The target is a THAP-type domain-containing protein from the TACK group of archaea, possibly just one domain of it. The site is a loop rich in polar and acidic residues, together with nearby helical stretches, and the binder is an antibody Fv.

Target: MGKVEKGITCSVLGCQESADRSMSLAKAKMSQDLDFDNSKKRVYLCRNHYKDWKKSSKEDRENERMRWN

Starting Fv: VH: EVQLVESGGGLVKPGGSLKLSCAASGFTFIFHRMSWVRQTPEKRLEWVAMITGRLGKTYYPDSVKGRFTISRDNAKNTLYLQMSSLRSEDTAMYYCARDNQLIGMQYWGQGTLVTVSA VL: DIQMTQSPASQSASLGESVTITCLASQTINDDLAWYQQKPGKSPQLLIYAASNLFDGVPSRFSGSGSGTKFSFKISSLQAEDFVSYYCQQYFSIPYTFGGGTKLEIK

Computed backbone of the complex, before any changes:
């Protein structure tokens, strides 16, 4: 995932924190904890929401790999 | 095997309250968002609540906001819908569903009937 | 709120024919559209997700297409068990909304 330019706000709905990481919307939606504006192609995550994304997306990321073998 | 089993439906008068339950099994409950969807007597499907996985954030349409509360007990693998200030237009079959923001509502329970009538 | 306009409300067809059902979204939903089947007395069952992907175990005679605002669902070579109801649903934005449904009846 790419580093984020200064001043970009976290994409999680209701969050106003500065973003730390970015990823594609499709990858972000593997989290069943976090909600986004689905009209955007990139998602920007603050440090805390990136940690949440890592925890909450693990199962969907693993299922996606096994499903497309 | 994913299983979702709703309970708690019944007959209630307008202005009354009812709490629905959905027992979940066959998957790691805490990692999945869950929704309640109702089907009216006219067969119209309406989404009425969603709760996210670990973080438990809740969402409602305006038609039920303030009257319905979705919650989950992750230790008991159980989803709830607390309904209050019930109206005749809330009469419907209520389904719980395992939701996913990439796929939609993958698995549905059998439903529990709520009838609101004077 | 995004309105989903599903047509037709009902459709008659014969065994072995093909039918197409349409959903129109009031604004773009990209491809965040699902199709459900509902047999009488049963809950809805997911058939198609992301406009065109078959869910696990769904027969290949079912297909979906479209993006943006116009979506189509097709059943090829209709079987007896297919004469039931079908619904589209957008999951692009809250509140999630369903089409009004299509009842498929045998001629």
């Amino acid at each position: 995932m790419g580093k984020v330019e200064k001043g970009i706000t976290c994409s999680v709905l209701g969050c106003q924190e500065s973003a730390d990481r970015s990823m594609s919307l499709a990858k972000a939606k593997m989290s069943q904890d976090l909600d986004f504006d689905n009209s955007k192609k990139r998602v920007y995550l603050c440090r805390n929401h990136y940690k949440d994304w890592k925890k909450s997306s693990k199962e969907d990321r693993e299922n996606e790999r096994m499903r497309w073998n | 095997e994913v299983q979702l089993v709703e309970s708690g439906g019944g007959l209630v008068k307008p202005g009354g309250s009812l709490k629905l339950s959905c027992a979940a099994s066959g998957f790691t409950f805490i990692f999945h968002r869950m929704s309640w969807v109702r089907q009216t007597p006219e067969k119209r499907l309406e989404w009425v609540a969603m709760i996210t996985g670990r973080l438990g954030k809740t969402y409602y349409p305006d038609s039920v906001k303030g009257r319905f509360t979705i919650s989950r007990d992750n230790a008991k693998n159980t989803l709830y819908l607390q309904m209050s200030s019930l109206r005749s237009e809330d009469t419907a079959m209520y389904y719980c569903a395992r939701d996913n923001q990439l796929i939609g509502m993958q698995y549905w329970g059998q439903g529990t009937l709520v009838t609101v009538s004077a | 709120d995004i309105q989903m306009t599903q047509s037709p409300a009902s459709q008659s067809a014969s065994l072995g024919e093909s039918v197409t059902i349409t959903c129109l979204a009031s604004q773009t939903i990209n491809d965040d559209l699902a199709w459900y089947q509902q047999k009488p007395g049963k809950s809805p069952q997911l058939l198609i997700y992301a406009a065109s992907n078959l869910f696990d175990g769904v027969p290949s005679r079912f297909s979906g297409s479209g993006s943006g605002t116009k979506f189509s669902f097709k059943i090829s070579s209709l079987q007896a068990e297919d004469f039931v109801s079908y619904y589209c649903q957008q999951y692009f934005s809250i509140p999630y909304t369903f089409g009004g449904g299509t009842k498929l009846e045998i001629k």

Numbering runs sequentially along each chain, not by an antibody scheme. All structures and outcomes here come from computation, and none from experiment. Each round changes the best design so far, the baseline, and is compared with it.

Round 1 combines heavy-chain Phe31Arg/Asn100Ser with light-chain Tyr49Asn. Phe31 in CDR-H1 grazes the target, Asn100 in CDR-H3 lies against target Gln32 and hydrogen-bonds to target Asp60, and framework Tyr49 makes no lasting contact. Predicted binding is far weaker. The complex cannot be modelled reliably, so no contacts explain the result.

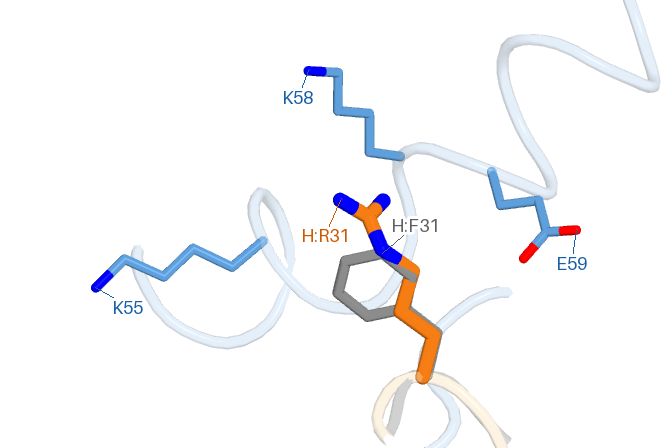
Heavy-chain Phe31Arg, with the old side chain in gray, the new one in orange and target Lys55, Lys58 and Glu59 in blue. Dashes in these pictures mark polar contacts in a single prediction; the discussion ignores those that don't recur across predictions.

Round 2 is heavy-chain Tyr59His in CDR-H2, where the tyrosine rests on target Asp35 and hydrogen-bonds to it. The calculation favors the change, and it enters the baseline. Histidine keeps the hydrogen bond without the packing, so a smaller polar ring may sit more comfortably beside the carboxylate.

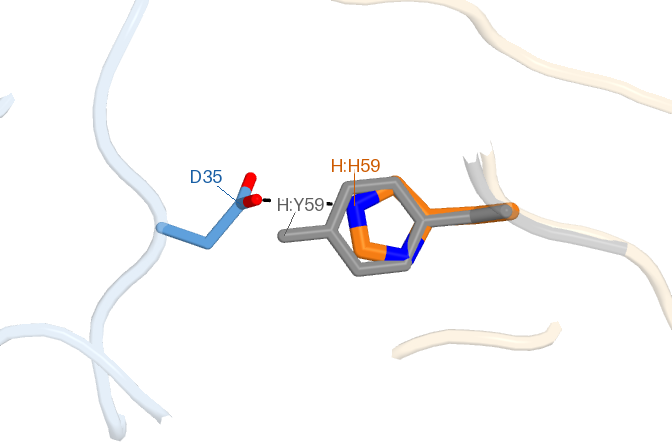
Heavy-chain Tyr59His with target Asp35.

Round 3 pairs heavy-chain Gly53Leu/His59Lys with light-chain Phe92Ser. Gly53 makes a backbone-to-backbone hydrogen bond with target Gln32, His59 bonds to target Asp35, and Phe92 in CDR-L3 covers target Asn38 and Ser39. The set is predicted to impair binding severely. Leu53 adds packing and Lys59 a salt bridge, but the Gln32 backbone bond and the aromatic cover disappear. Heavy-chain Arg33 also loses its backbone partners and its bridge to target Asp35, which suggests a displaced loop.

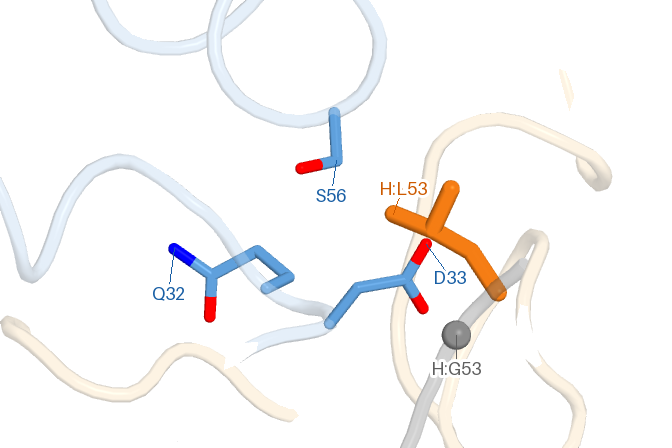
Heavy-chain Gly53Leu with target Gln32, Asp33 and Ser56.

In round 4, heavy-chain Leu55Arg replaces a CDR-H2 leucine lying against target Asp33. Predicted binding is weaker, even though the arginine keeps that contact and gains a salt bridge to target Asp52. An exposed ion pair may not repay the cost of desolvating and ordering a long side chain.

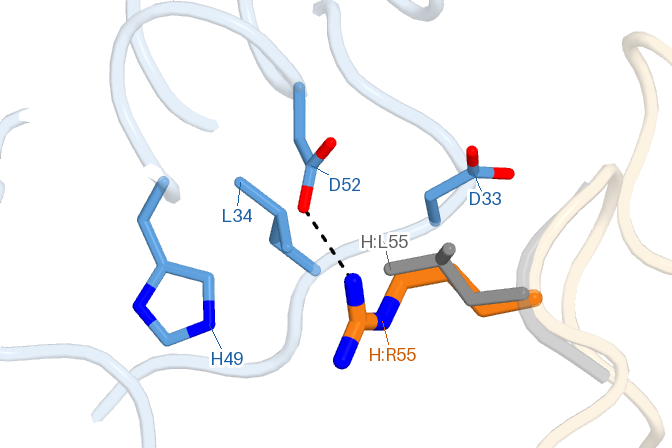
Heavy-chain Leu55Arg with target Asp33, Leu34, His49 and Asp52.

Round 5 is heavy-chain Arg33Met/Leu55Tyr/Lys57Arg. Arg33 in CDR-H1 bonds to the backbone of target Gln32 and Leu34 and pairs with Asp35. Leu55 touches target Asp33, and Lys57 bonds to the backbone of target Leu13. The calculation strongly disfavors the combination. Tyr55 packs more widely and Arg57 bridges to target Asp35, but Met33 hardly reaches the loop and light-chain Phe92 loses its packing. The gains apparently fall short of the losses.

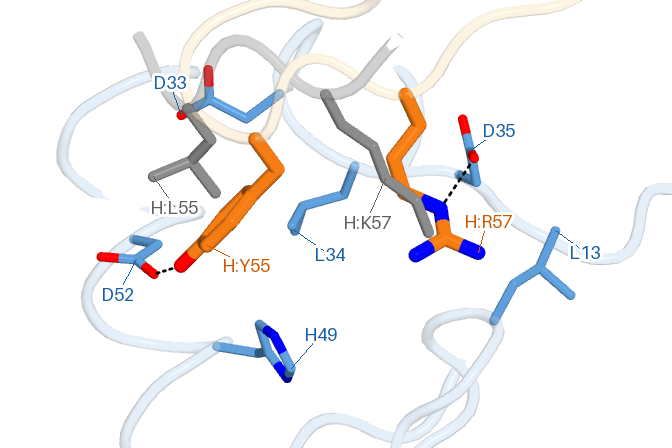
Heavy-chain Leu55Tyr/Lys57Arg with target Leu13, Asp33, Leu34, Asp35, His49 and Asp52.

Round 6 tries heavy-chain Thr52Lys/Leu102Asp. Thr52 in CDR-H2 sits against target Asp33, and Leu102 in CDR-H3 against target Lys29 and Met30. Predicted binding is much weaker, and no dependable binding geometry emerges. Both new charges look complementary on paper, but charges can be costly at closely packed positions.

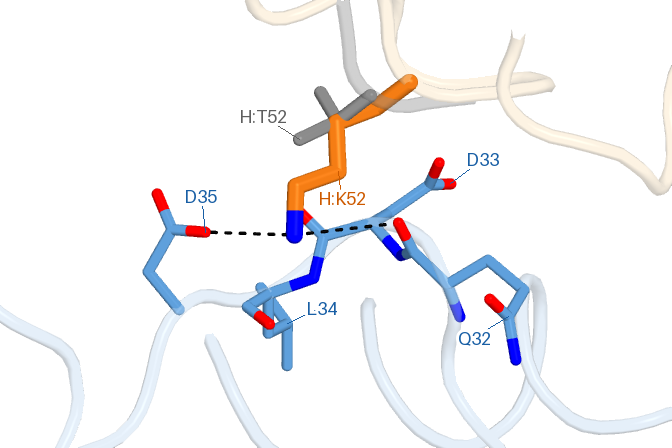
Heavy-chain Thr52Lys with target Gln32, Asp33, Leu34 and Asp35.

Round 7 is light-chain Phe92Leu, at the ring covering target Asn38 and Ser39. This is predicted to impair binding. Leucine keeps the backbone hydrogen bond and packing with Asn38 but misses Ser39, so the broader aromatic face probably fits better.

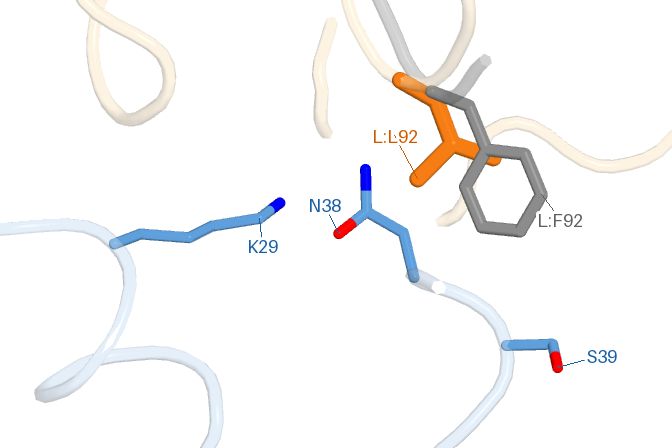
Light-chain Phe92Leu with target Lys29, Asn38 and Ser39.

Round 8 brings heavy-chain Thr52Asn/Asn100His/Leu102Ala. In the baseline, these positions pack against target Asp33, Gln32, and Lys29 with Met30, respectively. Predicted binding is stronger, and all three are carried forward. Asn52 hydrogen-bonds to the target's Asp33 backbone and to Asp35, His100 bonds to target Gln32 and Asp60, and Ala102 retains the Lys29 contact. Heavy-chain Lys57 also gains a bridge to target Asp35. The richer polar network is a plausible reason, though no single change can be credited.

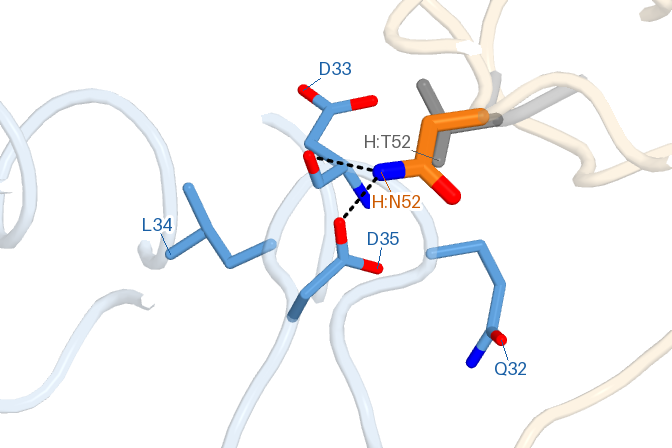
Heavy-chain Thr52Asn with target Gln32, Asp33, Leu34 and Asp35.

Round 9 is heavy-chain Phe31Ile, at a ring now resting on target Ser56. Predicted binding is essentially unchanged, and the baseline stays. Isoleucine leans on target Glu59 instead. Heavy-chain Arg54 loses its salt bridges while neighboring backbone groups gain bonds to target Asp33, perhaps an even trade.

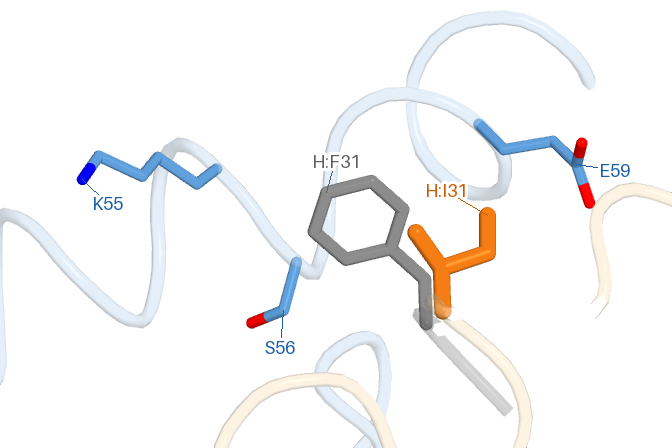
Heavy-chain Phe31Ile with target Lys55, Ser56 and Glu59.

Round 10 joins heavy-chain Gly53Val/Leu55Arg to light-chain Phe92Leu. The old residues supply the backbone bond to target Gln32, packing on Asp33 and Asp52, and the cover over Asn38 and Ser39. The result is heavily disfavored by the calculation. Val53 shifts its bond to target Asp33, Arg55 finds no stable partner, Leu92 misses target Ser39, and heavy-chain Arg33 loses its salt bridge. Two of these changes were already unfavorable alone, so valine's share is unclear.

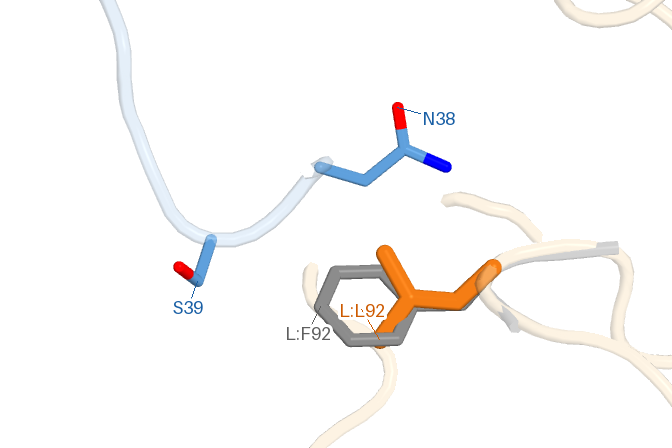
Light-chain Phe92Leu with target Asn38 and Ser39.

Round 11 is heavy-chain Asn52Tyr/Leu55Ile/His59Asn. Asn52 and His59 both bond to target Asp35, and Leu55 spans target Asp33 and Asp52. Predicted binding comes out far weaker. Tyr52 still bonds to Asp35 but gives up the Asp33 backbone, Ile55 reaches only Asp33, and Asn59 scarcely touches Asp35. Heavy-chain Arg33 again loses its bridge, possibly because the groups around that carboxylate are rearranged.

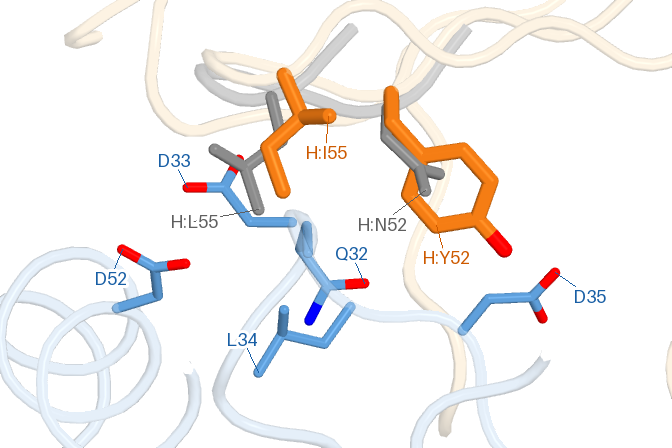
Heavy-chain Asn52Tyr/Leu55Ile with target Gln32, Asp33, Leu34, Asp35 and Asp52.

In round 12, heavy-chain His59Arg alters a hydrogen-bond partner of target Asp35. The calculation disfavors it. Arginine forms a salt bridge there, but heavy-chain Lys57 loses its own. With heavy-chain Arg33 also present, this carboxylate may have no use for another cation.

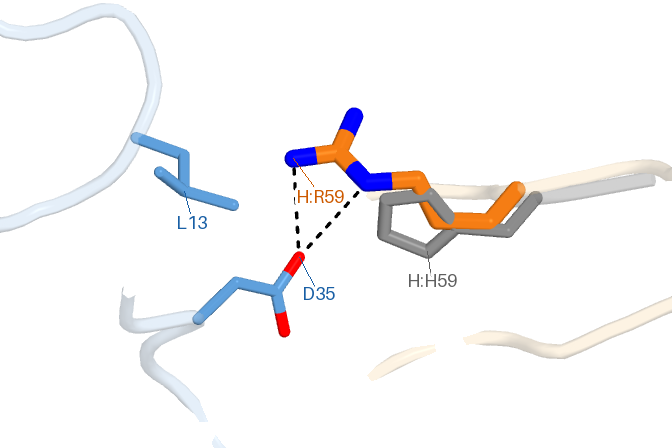
Heavy-chain His59Arg with target Leu13 and Asp35.

Round 13 combines heavy-chain Asp99Val in CDR-H3 with light-chain Asn30Ser in CDR-L1. The old residues only brush target Gln32 and Asn38, respectively. The pair is predicted to improve binding and joins the baseline. Neither new residue makes a substantial contact, but heavy-chain Arg33 regains its bond to the target's Gln32 backbone, and heavy-chain Arg54 packs on target Lys55 again. The effect may be indirect, through loop shape or less negative charge near an acidic site.

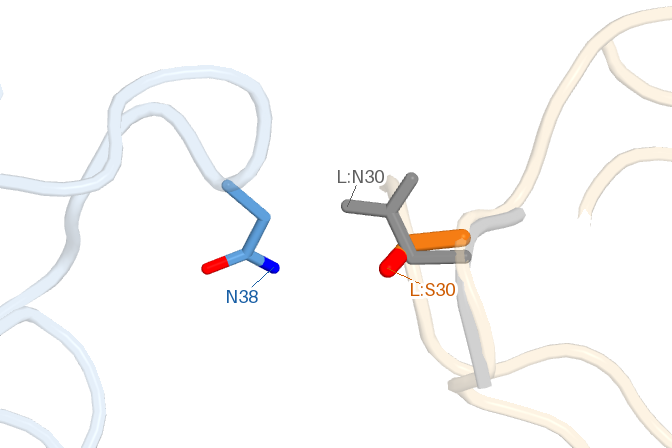
Light-chain Asn30Ser with target Asn38.

Round 14 is heavy-chain Gly53Ala/Leu55Ile/Ala102Leu, at residues touching the target's Gln32 backbone, Asp33 with Asp52, and Lys29, respectively. Binding is predicted to be weaker. Ala53 keeps the backbone bond and Leu102 additionally reaches target Ala26, but Ile55 loses contact and heavy-chain Arg54 loses its backbone bond to target Asp33. Small changes in shape may be enough to unseat CDR-H2.

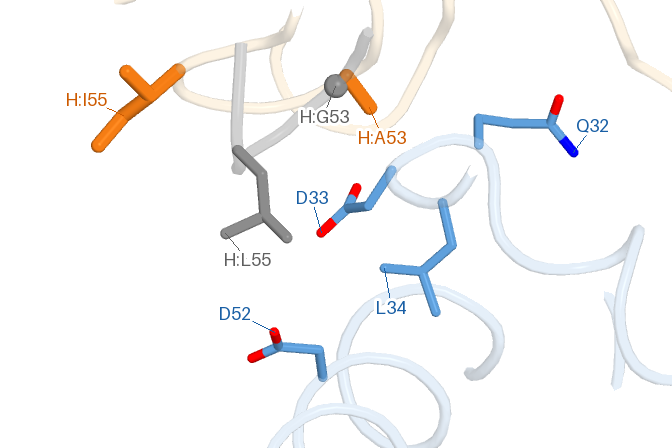
Heavy-chain Gly53Ala/Leu55Ile with target Gln32, Asp33, Leu34 and Asp52.

Round 15 tries heavy-chain Arg54Asn/Leu55Arg/His100Gly. Arg54 bridges target Asp33 and Asp52, Leu55 packs on both, and His100 bonds to target Gln32 and Asp60. These changes are disfavored by the calculation. None of the replacements makes more than a glancing contact, so the loss is probably spread across both loops.

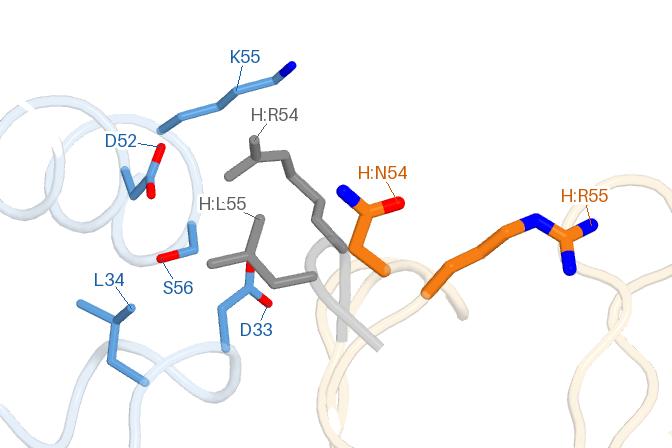
Heavy-chain Arg54Asn/Leu55Arg with target Asp33, Leu34, Asp52, Lys55 and Ser56.

Round 16 is heavy-chain Arg33Val, at the residue tied to the target's Gln32 and Leu34 backbone and to Asp35. Predicted binding is much weaker. Valine still touches Gln32 but offers neither side-chain hydrogen bonds nor charge. As a lone change, it points to the arginine's polar network as an anchor.

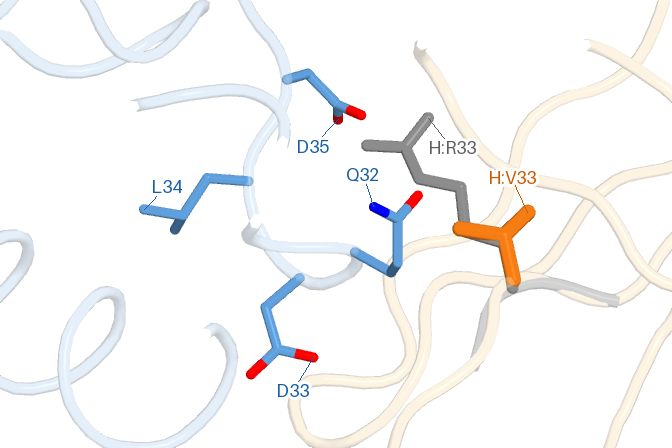
Heavy-chain Arg33Val with target Gln32, Asp33, Leu34 and Asp35.

Round 17 pairs heavy-chain Arg54Gly/His100Val with light-chain Asp32Thr. Arg54 bridges target Asp33 and Asp52, His100 bonds to target Gln32 and Asp60, and Asp32 in CDR-L1 pairs with target Lys29. The combination is predicted to impair binding greatly. All those polar links vanish, along with the packing of heavy-chain Leu55, and Val100 merely rests on target Gln32. Losing charge pairs on both chains likely contributes.

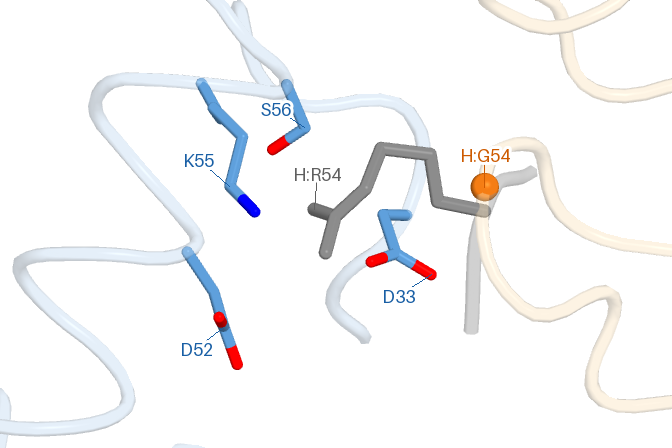
Heavy-chain Arg54Gly with target Asp33, Asp52, Lys55 and Ser56.

The best design is the round 13 baseline, carrying heavy-chain Thr52Asn/Tyr59His/Asp99Val/Asn100His/Leu102Ala and light-chain Asn30Ser. Its interface is modelled with confidence, and its predicted binding is far stronger than that of the starting Fv.

Final Fv: VH: EVQLVESGGGLVKPGGSLKLSCAASGFTFIFHRMSWVRQTPEKRLEWVAMINGRLGKTHYPDSVKGRFTISRDNAKNTLYLQMSSLRSEDTAMYYCARVHQAIGMQYWGQGTLVTVSA VL: DIQMTQSPASQSASLGESVTITCLASQTISDDLAWYQQKPGKSPQLLIYAASNLFDGVPSRFSGSGSGTKFSFKISSLQAEDFVSYYCQQYFSIPYTFGGGTKLEIK

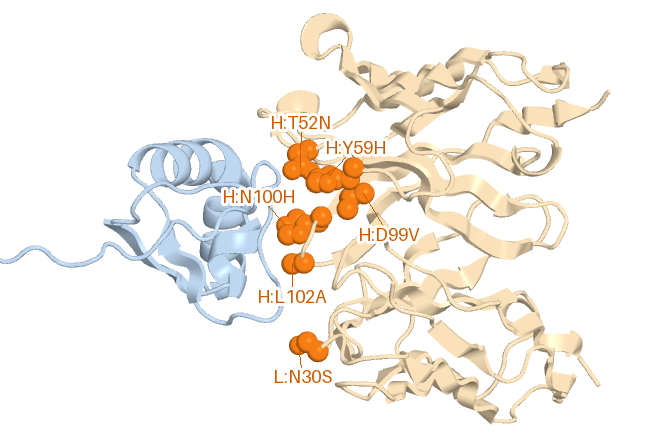
The final complex, with the target in pale blue, the binder in pale orange and side chains that differ from the start as orange spheres.

The predictions favor a binder that surrounds the target's Gln32 to Asp35 loop with well-placed hydrogen-bonding groups. Heavy-chain Arg33 has the clearest support, engaging both the loop backbone and Asp35. Around that carboxylate, the preferred arrangement has compact polar residues at heavy-chain 52 and 59 and lysine at 57. Heavy-chain Gly53 lies close against the loop, while Arg54 and Leu55 meet target Asp33 and Asp52.

The favored design also uses heavy-chain His100 for target Gln32 and Asp60, light-chain Asp32 for target Lys29, and an aromatic ring at light-chain 92 over target Asn38 and Ser39. Heavy-chain His32 bonds to target Glu59 and heavy-chain Gln101 to the loop backbone, though neither is varied. Heavy-chain 31 tolerates isoleucine as well as phenylalanine.

The calculations argue against removing heavy-chain Arg33, trimming the light-chain 92 ring, or placing arginine at heavy-chain 55 or 59 just because the target is acidic. Larger side chains at heavy-chain 52 or 53 also look unfavorable, although that evidence comes only from combined changes.